# Substitutions in a minibinder against a Streptomyces anti-sigma factor

The starting design was a 63-residue helical minibinder aimed at an anti-sigma regulatory factor (Ser/Thr protein kinase) from an unclassified Streptomyces.

Target sequence, possibly a single domain: MRPAPVRPQVWTHCWLMEACVPRLARLHARTRLGLMAWSGPQESAVRVITEVVRNAVQHVGAGRVTLTMSVDEDDVLLVDVTDPRPAGHGLDEALLGSDGTGMGFVRQLGGEVSWFPDESGSGKTIRVRMQPRGLGPTFPVVEAP

Starting binder: QLLSESEFLRSPEGIRIFQYFVLAVKTDDNDLAKRLYKKYKKSPNPYVRRYVDMLWREFQEDQ

Here is the predicted structure of the unmutated complex.
């Protein structure tokens, strides 16, 4: 009865930003989660991914947005959305969305949100981690590196 | 021939369905998306039906 092999799976895709990109990201995320056979709440993950990509398109507006998805050995989904806008500009407002829009919505769906700049400071990555299921009550530990 | 969801999504049929929905989004072609939905919702394969239901829903949600 036990189990298919577990494989680390990493997928990346990028777009030039335009209005349809969040819709494209949604289709890609739906398909990729199925291909990864991630055991977690796939509907929530698709909504999270869409919201983070939409945030990048709406607040950065130009250049490339890159979506990277992977599943680690603990079956945790890792979502990275990278854009060419420097860290700190508009980012705090996006991360502080707590009213069911923006990144507050991401957290309500079980996403643990963080970010990091690229080494040159010309771009940044928003990172979301999603557990495959409730592992019991935990408090997110927000630690700035 | 029951396939896993993953096997279906890697199949030529799964790839074709995805690519046509991507095209429909890029061109804002609602008629294409609707024709794809109507065609594949009748499939005997439950993975095809589930996938096209999800893609059609996603196509409509940001309208």
């Amino acid at each position: 009865m036990r189990p298919a092999p577990v494989r680390p799976q990493v997928w990346t895709h990028c777009w030039l930003m335009e209005a349809c990109v969040p819709r494209l990201a949604r289709l890609h995320a739906r398909t990729r989660l199925g291909l990864m056979a991630w055991s977690g709440p796939q509907e929530s993950a698709v909504r999270v991914i869409t919201e983070v990509v939409r945030n990048a398109v709406q607040h950065v507006g130009a250049g490339r947005v890159t979506l990277t998805m992977s599943v680690d050995e603990d079956d945790v989904l890792l979502v990275d959305v990278t854009d060419p806008r420097p860290a700190g500009h508009g980012l705090d407002e996006a991360l502080l969305g707590s009213d069911g829009t923006g990144m507050g919505f991401v957290r309500q769906l079980g996403g643990e949100v963080s970010w990091f700049p690229d080494e040159s400071g010309s771009g940044k990555t928003i990172r979301v981690r999603m557990q495959p299921r409730g592992l019991g009550p935990t408090f997110p530990v927000v630690e700035a590196p | 021939q029951l396939l896993s969801e993953s096997e279906f999504l890697r199949s030529p049929e799964g790839i074709r369905i995805f690519q046509y929905f991507v095209l429909a989004v890029k061109t804002d072609d609602n008629d294409l998306a609707k024709r794809l939905y109507k065609k594949y919702k009748k499939s005997p394969n439950p993975y095809v039906r589930r996938y096209v239901d999800m893609l059609w829903r996603e196509f409509q949600e940001d309208q």

The binder's first helix lay against target Gly34 and Leu35, and its second covered Leu24, Leu27, His28 and Thr31. Its fourth helix and tail reached Thr31 and the target's Arg23, Arg26, Arg30 and Arg54. All structures and binding changes here were computed, and none was observed experimentally.

## Trial 1

p.Lys26Arg and p.Tyr51Met replaced a lysine resting on target Leu24 and a tyrosine hydrogen-bonded to target Thr31. With these substitutions, the modelled binder appeared to bind much less tightly. The arginine gained a salt bridge to target Glu18, but methionine made no lasting contact, so losing the Thr31 bond was the likelier cost.

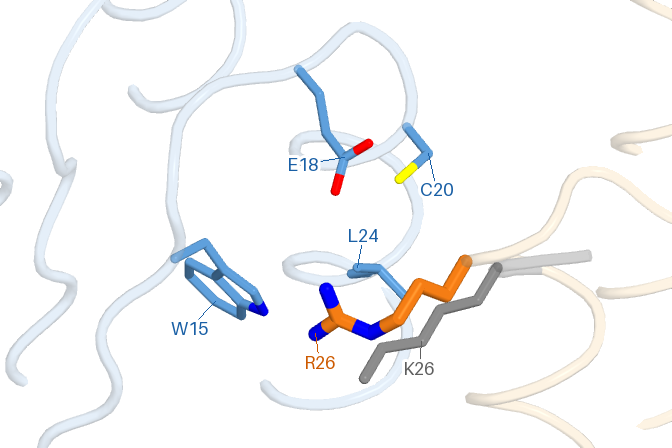
p.Lys26Arg near target Glu18 and Leu24, with the old side chain gray, the new one orange and target residues blue. The close-ups each come from a single predicted structure, whose polar contacts are dashed; some don't hold up in repeat predictions, and the text doesn't count them.

## Trial 2

Binder Arg57 paired with target Glu43 and binder Glu58 with target Arg26 and Arg30, each also lying near a like charge. Applied together, p.Arg57Asn and p.Glu58Met were predicted to be roughly neutral. Asparagine disengaged, while methionine lay against target Arg26, Leu27 and Arg30. Added packing and reduced repulsion may have offset the lost salt bridges.

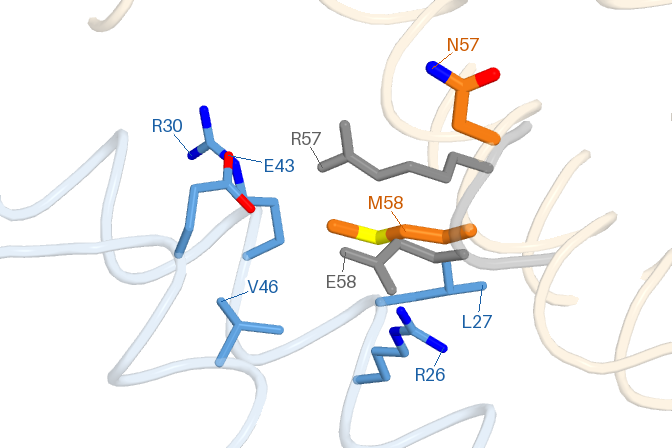
p.Arg57Asn and p.Glu58Met beside target Arg26, Leu27, Arg30 and Glu43.

## Trial 3

p.Lys26Trp and p.Asp62Trp altered the contact with target Leu24 and an aspartate bridging target Arg26 and Arg54. What they produced was far weaker predicted binding. No reliable pose emerged; added bulk or lost charge pairing could have been responsible.

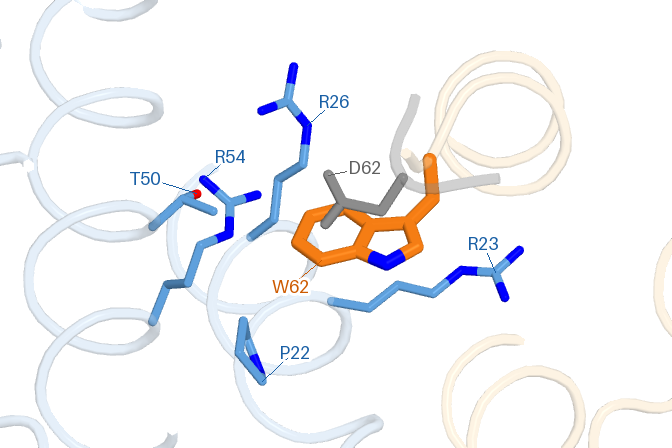
p.Asp62Trp near target Arg23, Arg26 and Arg54.

## Trial 4

p.Tyr51Thr and p.Asp62Tyr changed the partners of target Thr31 and of target Arg26 and Arg54, respectively. In the calculations, they appeared to compromise binding severely. Threonine, despite its hydroxyl, was probably too short to reach Thr31, and the new tyrosine only grazed Arg54.

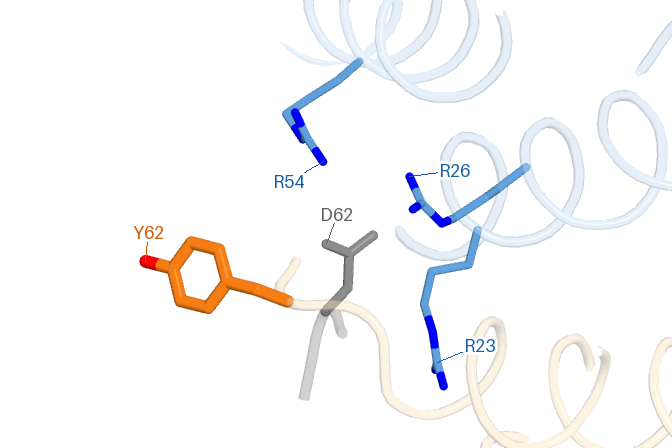
p.Asp62Tyr with target Arg23, Arg26 and Arg54.

## Trial 5

Binder Val25 nestled against target Arg23, Leu24 and Leu27, while the backbone of binder Phe59 bonded to Arg23. With p.Val25Met and p.Phe59Asp, the binder was expected to bind much less tightly. Its placement became uncertain. Methionine may have crowded the site, or losing the ring may have loosened the binder's fold.

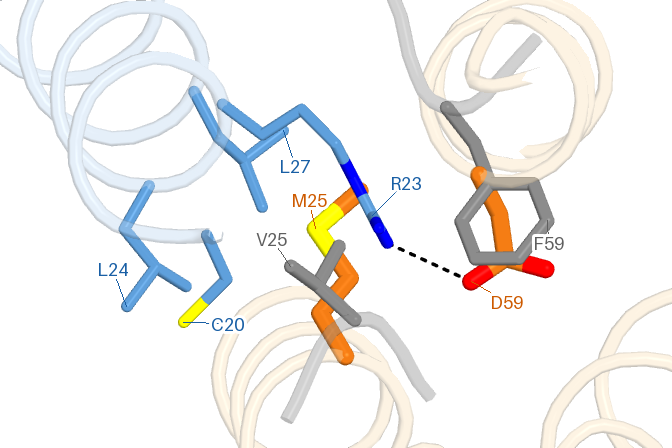
p.Val25Met and p.Phe59Asp beside target Arg23, Leu24 and Leu27.

## Trial 6

p.Leu9Met and p.Lys26Asn replaced side chains lying on target Gly34 and Leu35, and on target Leu24, respectively. The pair was predicted to be strongly detrimental. Without a dependable pose, the contacts could not explain why.

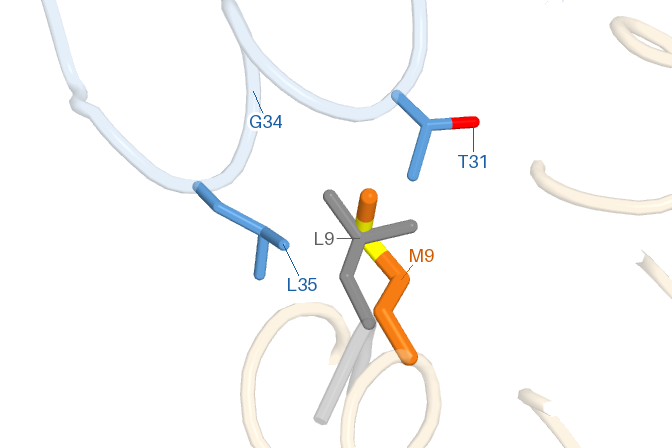
p.Leu9Met near target Thr31, Gly34 and Leu35.

## Trial 7

p.Phe18Ser, at a ring covering target Leu27, His28 and Thr31, accompanied p.Asp62Tyr, at the aspartate between target Arg26 and Arg54. The result was far weaker computed binding. The binder found no convincing position, plausibly because serine left a nonpolar patch uncovered while tyrosine removed a complementary charge.

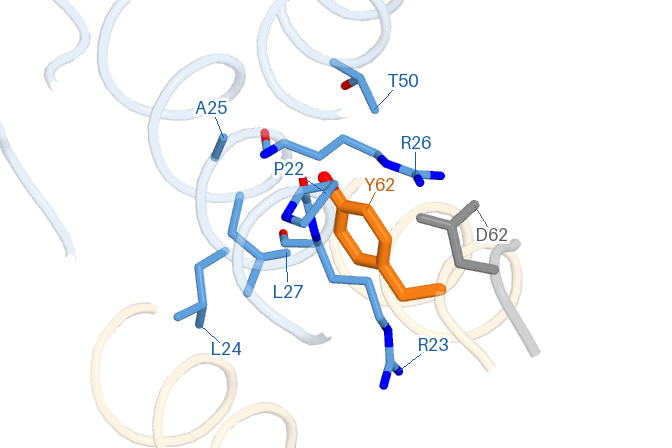
p.Asp62Tyr overlaid on the earlier pose, near target Arg23, Arg26 and Leu27.

## Trial 8

Binder Arg10 touched target Leu35 and bonded to its backbone; binder Phe18 covered target Leu27, His28 and Thr31. In the model, p.Arg10Tyr with p.Phe18Trp appeared to compromise binding badly. No trustworthy complex formed. Tryptophan may have been too large, and tyrosine may not have reproduced the backbone bond.

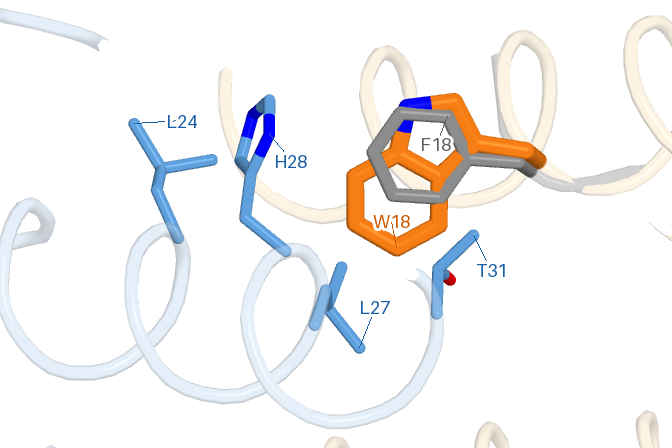
p.Phe18Trp overlaid on the earlier pose, near target Leu27, His28 and Thr31.

## Trial 9

p.Tyr51Phe removed the hydroxyl bonded to target Thr31, and p.Leu55Met replaced a leucine that brushed target Leu27. With both, the modelled binder appeared to bind less tightly. Methionine gained packing on target Leu27 and Arg30, but phenylalanine scarcely reached Thr31, suggesting that the hydroxyl held the ring there.

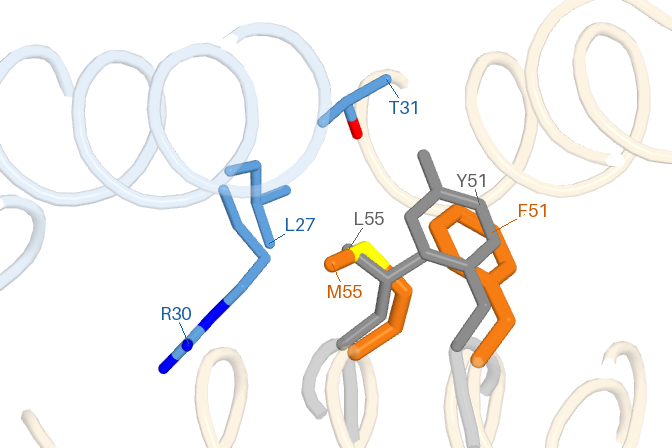
p.Tyr51Phe and p.Leu55Met with target Leu27, Arg30 and Thr31.

## Trial 10

p.Phe18Met and p.Val22Tyr changed the ring over target Leu27, His28 and Thr31 and a valine lightly touching target Leu24, Leu27 and His28. They were predicted to be highly detrimental. The pose was unreliable, perhaps because tyrosine overfilled the valine's space.

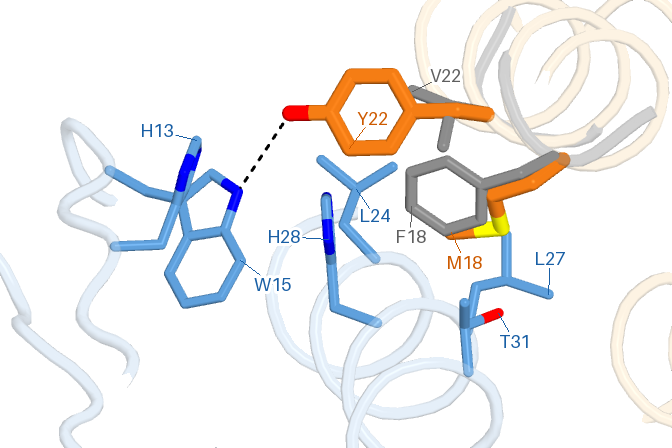
p.Phe18Met and p.Val22Tyr near target Leu24, Leu27, His28 and Thr31.

## Trial 11

p.Arg10Phe replaced the arginine bonded to target Leu35, and p.Val22Leu enlarged the valine beside target Leu24, Leu27 and His28. They produced much weaker predicted binding. Leucine engaged all three, but phenylalanine merely skimmed target Arg32. Binder Leu9 lost target Gly34 and binder Phe18 lost target Thr31, suggesting that the helices had shifted.

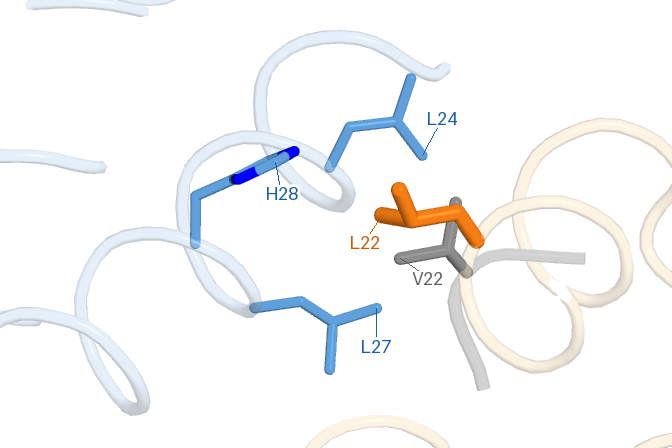
p.Val22Leu against target Leu24, Leu27 and His28.

## Trial 12

Binder Met54 rested on target Arg30, and binder Glu61 paired with target Arg26. As computed, p.Met54Lys with p.Glu61Lys appeared about neutral. Each lysine lay along the same arginine as its predecessor, and Lys61 added a backbone hydrogen bond. These contacts probably offset the unfavorable charges.

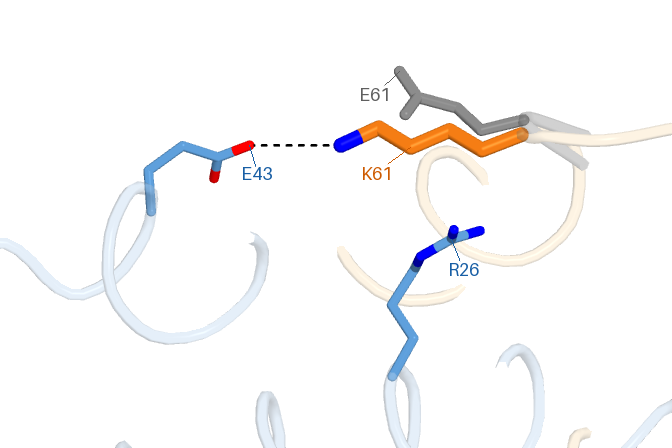
p.Glu61Lys with target Arg26 and Glu43.

## Trial 13

p.Asp28Gln and p.Tyr51Asp replaced the salt-bridge partner of target Arg23 and the hydrogen-bond partner of target Thr31. The binder was then predicted to bind far less tightly. No credible pose remained, consistent with the earlier losses whenever binder Tyr51 changed.

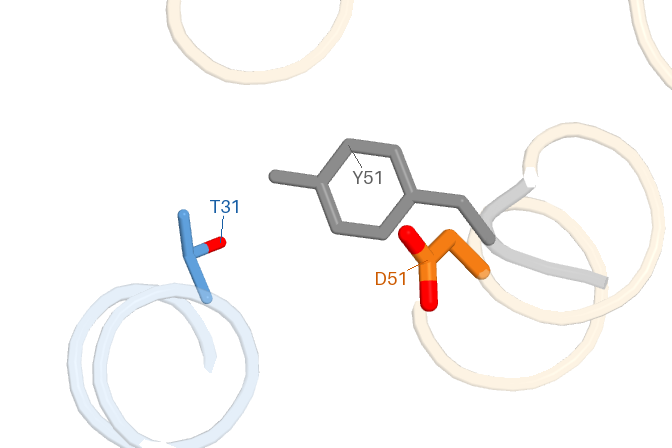
p.Tyr51Asp overlaid on the earlier pose, near target Thr31.

## Trial 14

p.Phe18Leu shrank the side chain on target Leu27, His28 and Thr31, while p.Gln63Asp changed a terminal residue that grazed target Arg23. Together they were predicted to be beneficial, and both were carried forward in the best design so far.

Leucine kept Leu27 and Thr31, while binder Val22 took up His28. Aspartate touched target Pro22 and formed a salt bridge with target Arg26. A compact hydrophobe and an extra acid plausibly suited their respective patches, though neither was tested alone.

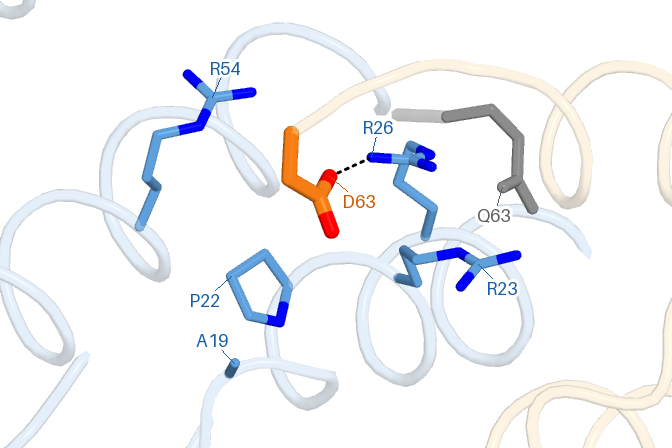
p.Gln63Asp near target Pro22, Arg23 and Arg26, with the previous binder overlaid on the new pose.

## Trial 15

Binder Phe59 and Glu61 now made backbone bonds to target Arg23 and Arg26, respectively. Relative to the best design so far, p.Phe59Tyr with p.Glu61Val left predicted binding essentially unaltered, and neither was kept. Both bonds survived, probably because they did not depend on these particular side chains.

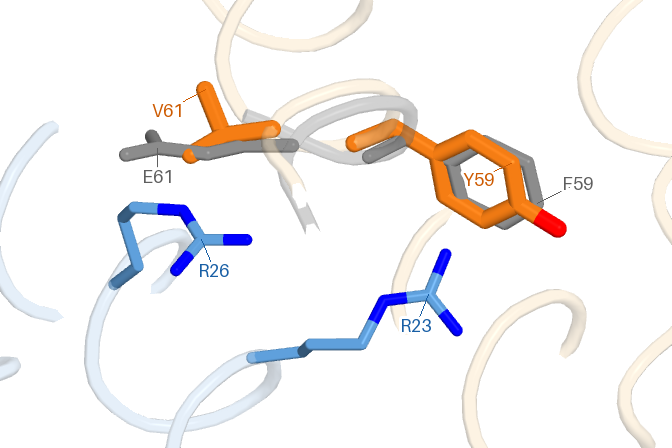
p.Phe59Tyr and p.Glu61Val beside target Arg23 and Arg26.

## Trial 16

p.Ser6Gly and p.Asp28Gln changed a serine on target Leu35 and an aspartate now only brushing target Arg23. In the model they appeared about neutral, and neither was retained. Glycine kept a faint Leu35 contact and glutamine had no persistent partner, suggesting that both sites were peripheral.

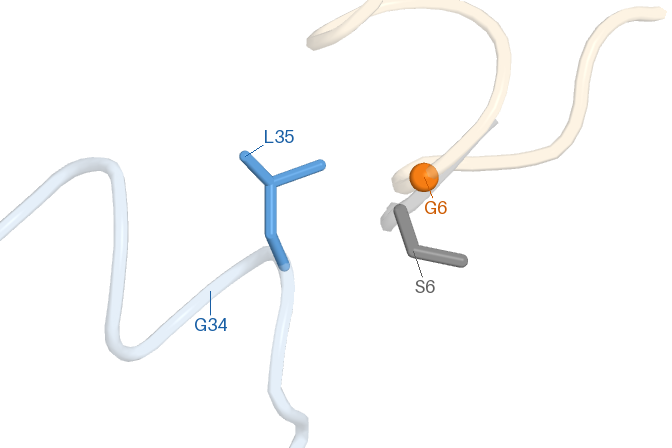
p.Ser6Gly near target Gly34 and Leu35.

## Trial 17

p.Arg10Lys and p.Val22Asp replaced residues resting on target Leu35 and His28, respectively. With them, the modelled binder appeared to bind much less tightly. Lysine lost Leu35, and binder Leu9 lost target Gly34. Aspartate hydrogen-bonded to His28, but placing its charge against target Leu24 may have been costly.

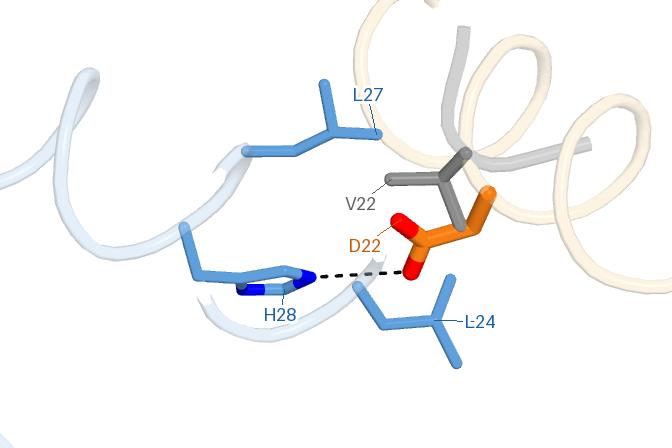
p.Val22Asp beside target Leu24, Leu27 and His28.

## Trial 18

p.Ser6Ile changed the serine on target Leu35, and p.Glu61Ala trimmed the glutamate lying on target Arg26. The pair was predicted to be beneficial, and both were kept.

Isoleucine lightly touched target Gly34, Leu35 and Ala37, while alanine preserved the packing and backbone bond to Arg26. Binder Leu2 gained target Ala37, and binder Glu58 packed against target Arg30. Broader nonpolar coverage may have helped, although the substitutions' effects were not separated.

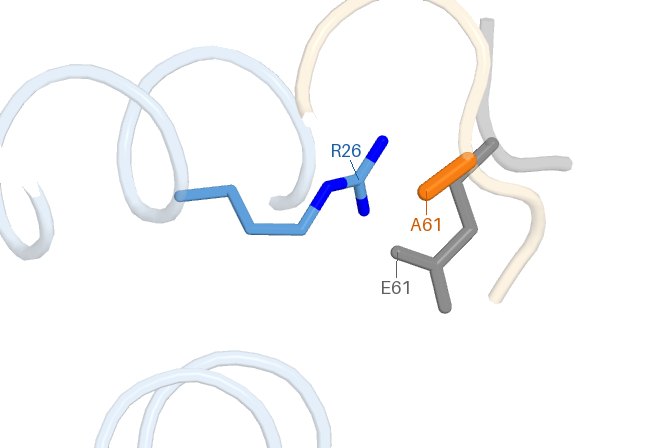
p.Glu61Ala beside target Arg26.

## The final design and what the target wants

The best design overall carried p.Ser6Ile, p.Phe18Leu, p.Glu61Ala and p.Gln63Asp. Its predicted binding was far better than the starting design's, and its interface was modelled with confidence.

Final binder: QLLSEIEFLRSPEGIRILQYFVLAVKTDDNDLAKRLYKKYKKSPNPYVRRYVDMLWREFQADD

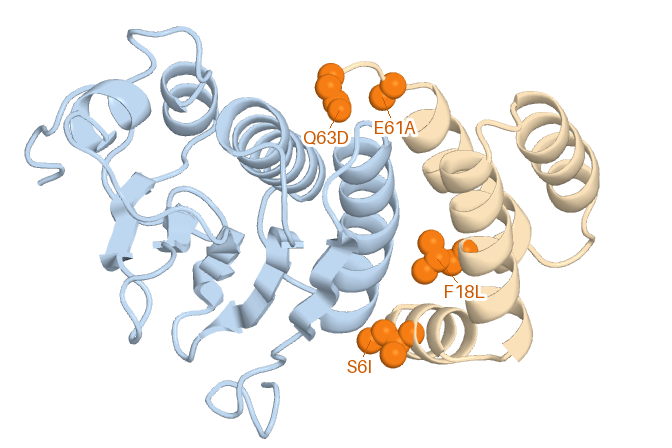
The final complex, with the target pale blue, the binder pale orange and side chains differing from the start as orange spheres.

Because substitutions came in pairs, preferences at single positions remained inferences. The predictions favored compact hydrophobes, binder Leu18, Val22 and Val25, over the target surface around Leu24, Leu27 and His28. They also favored binder Tyr51 hydrogen-bonding to target Thr31, binder Leu9 and Arg10 near target Leu35, and binder Lys26 on target Leu24. Every variant altering one of those last four fared worse.

Facing the target's arginines, the predictions favored an acidic tail with Asp62 and Asp63, supported by backbone bonds from binder positions 59 and 61. Charge was more negotiable at binder positions 54, 57, 58 and 61. The changes to avoid, as modelled, were losing Tyr51's hydroxyl or reach, enlarging or charging Val22, putting serine, methionine or tryptophan at position 18, and replacing Asp62 with an aromatic residue.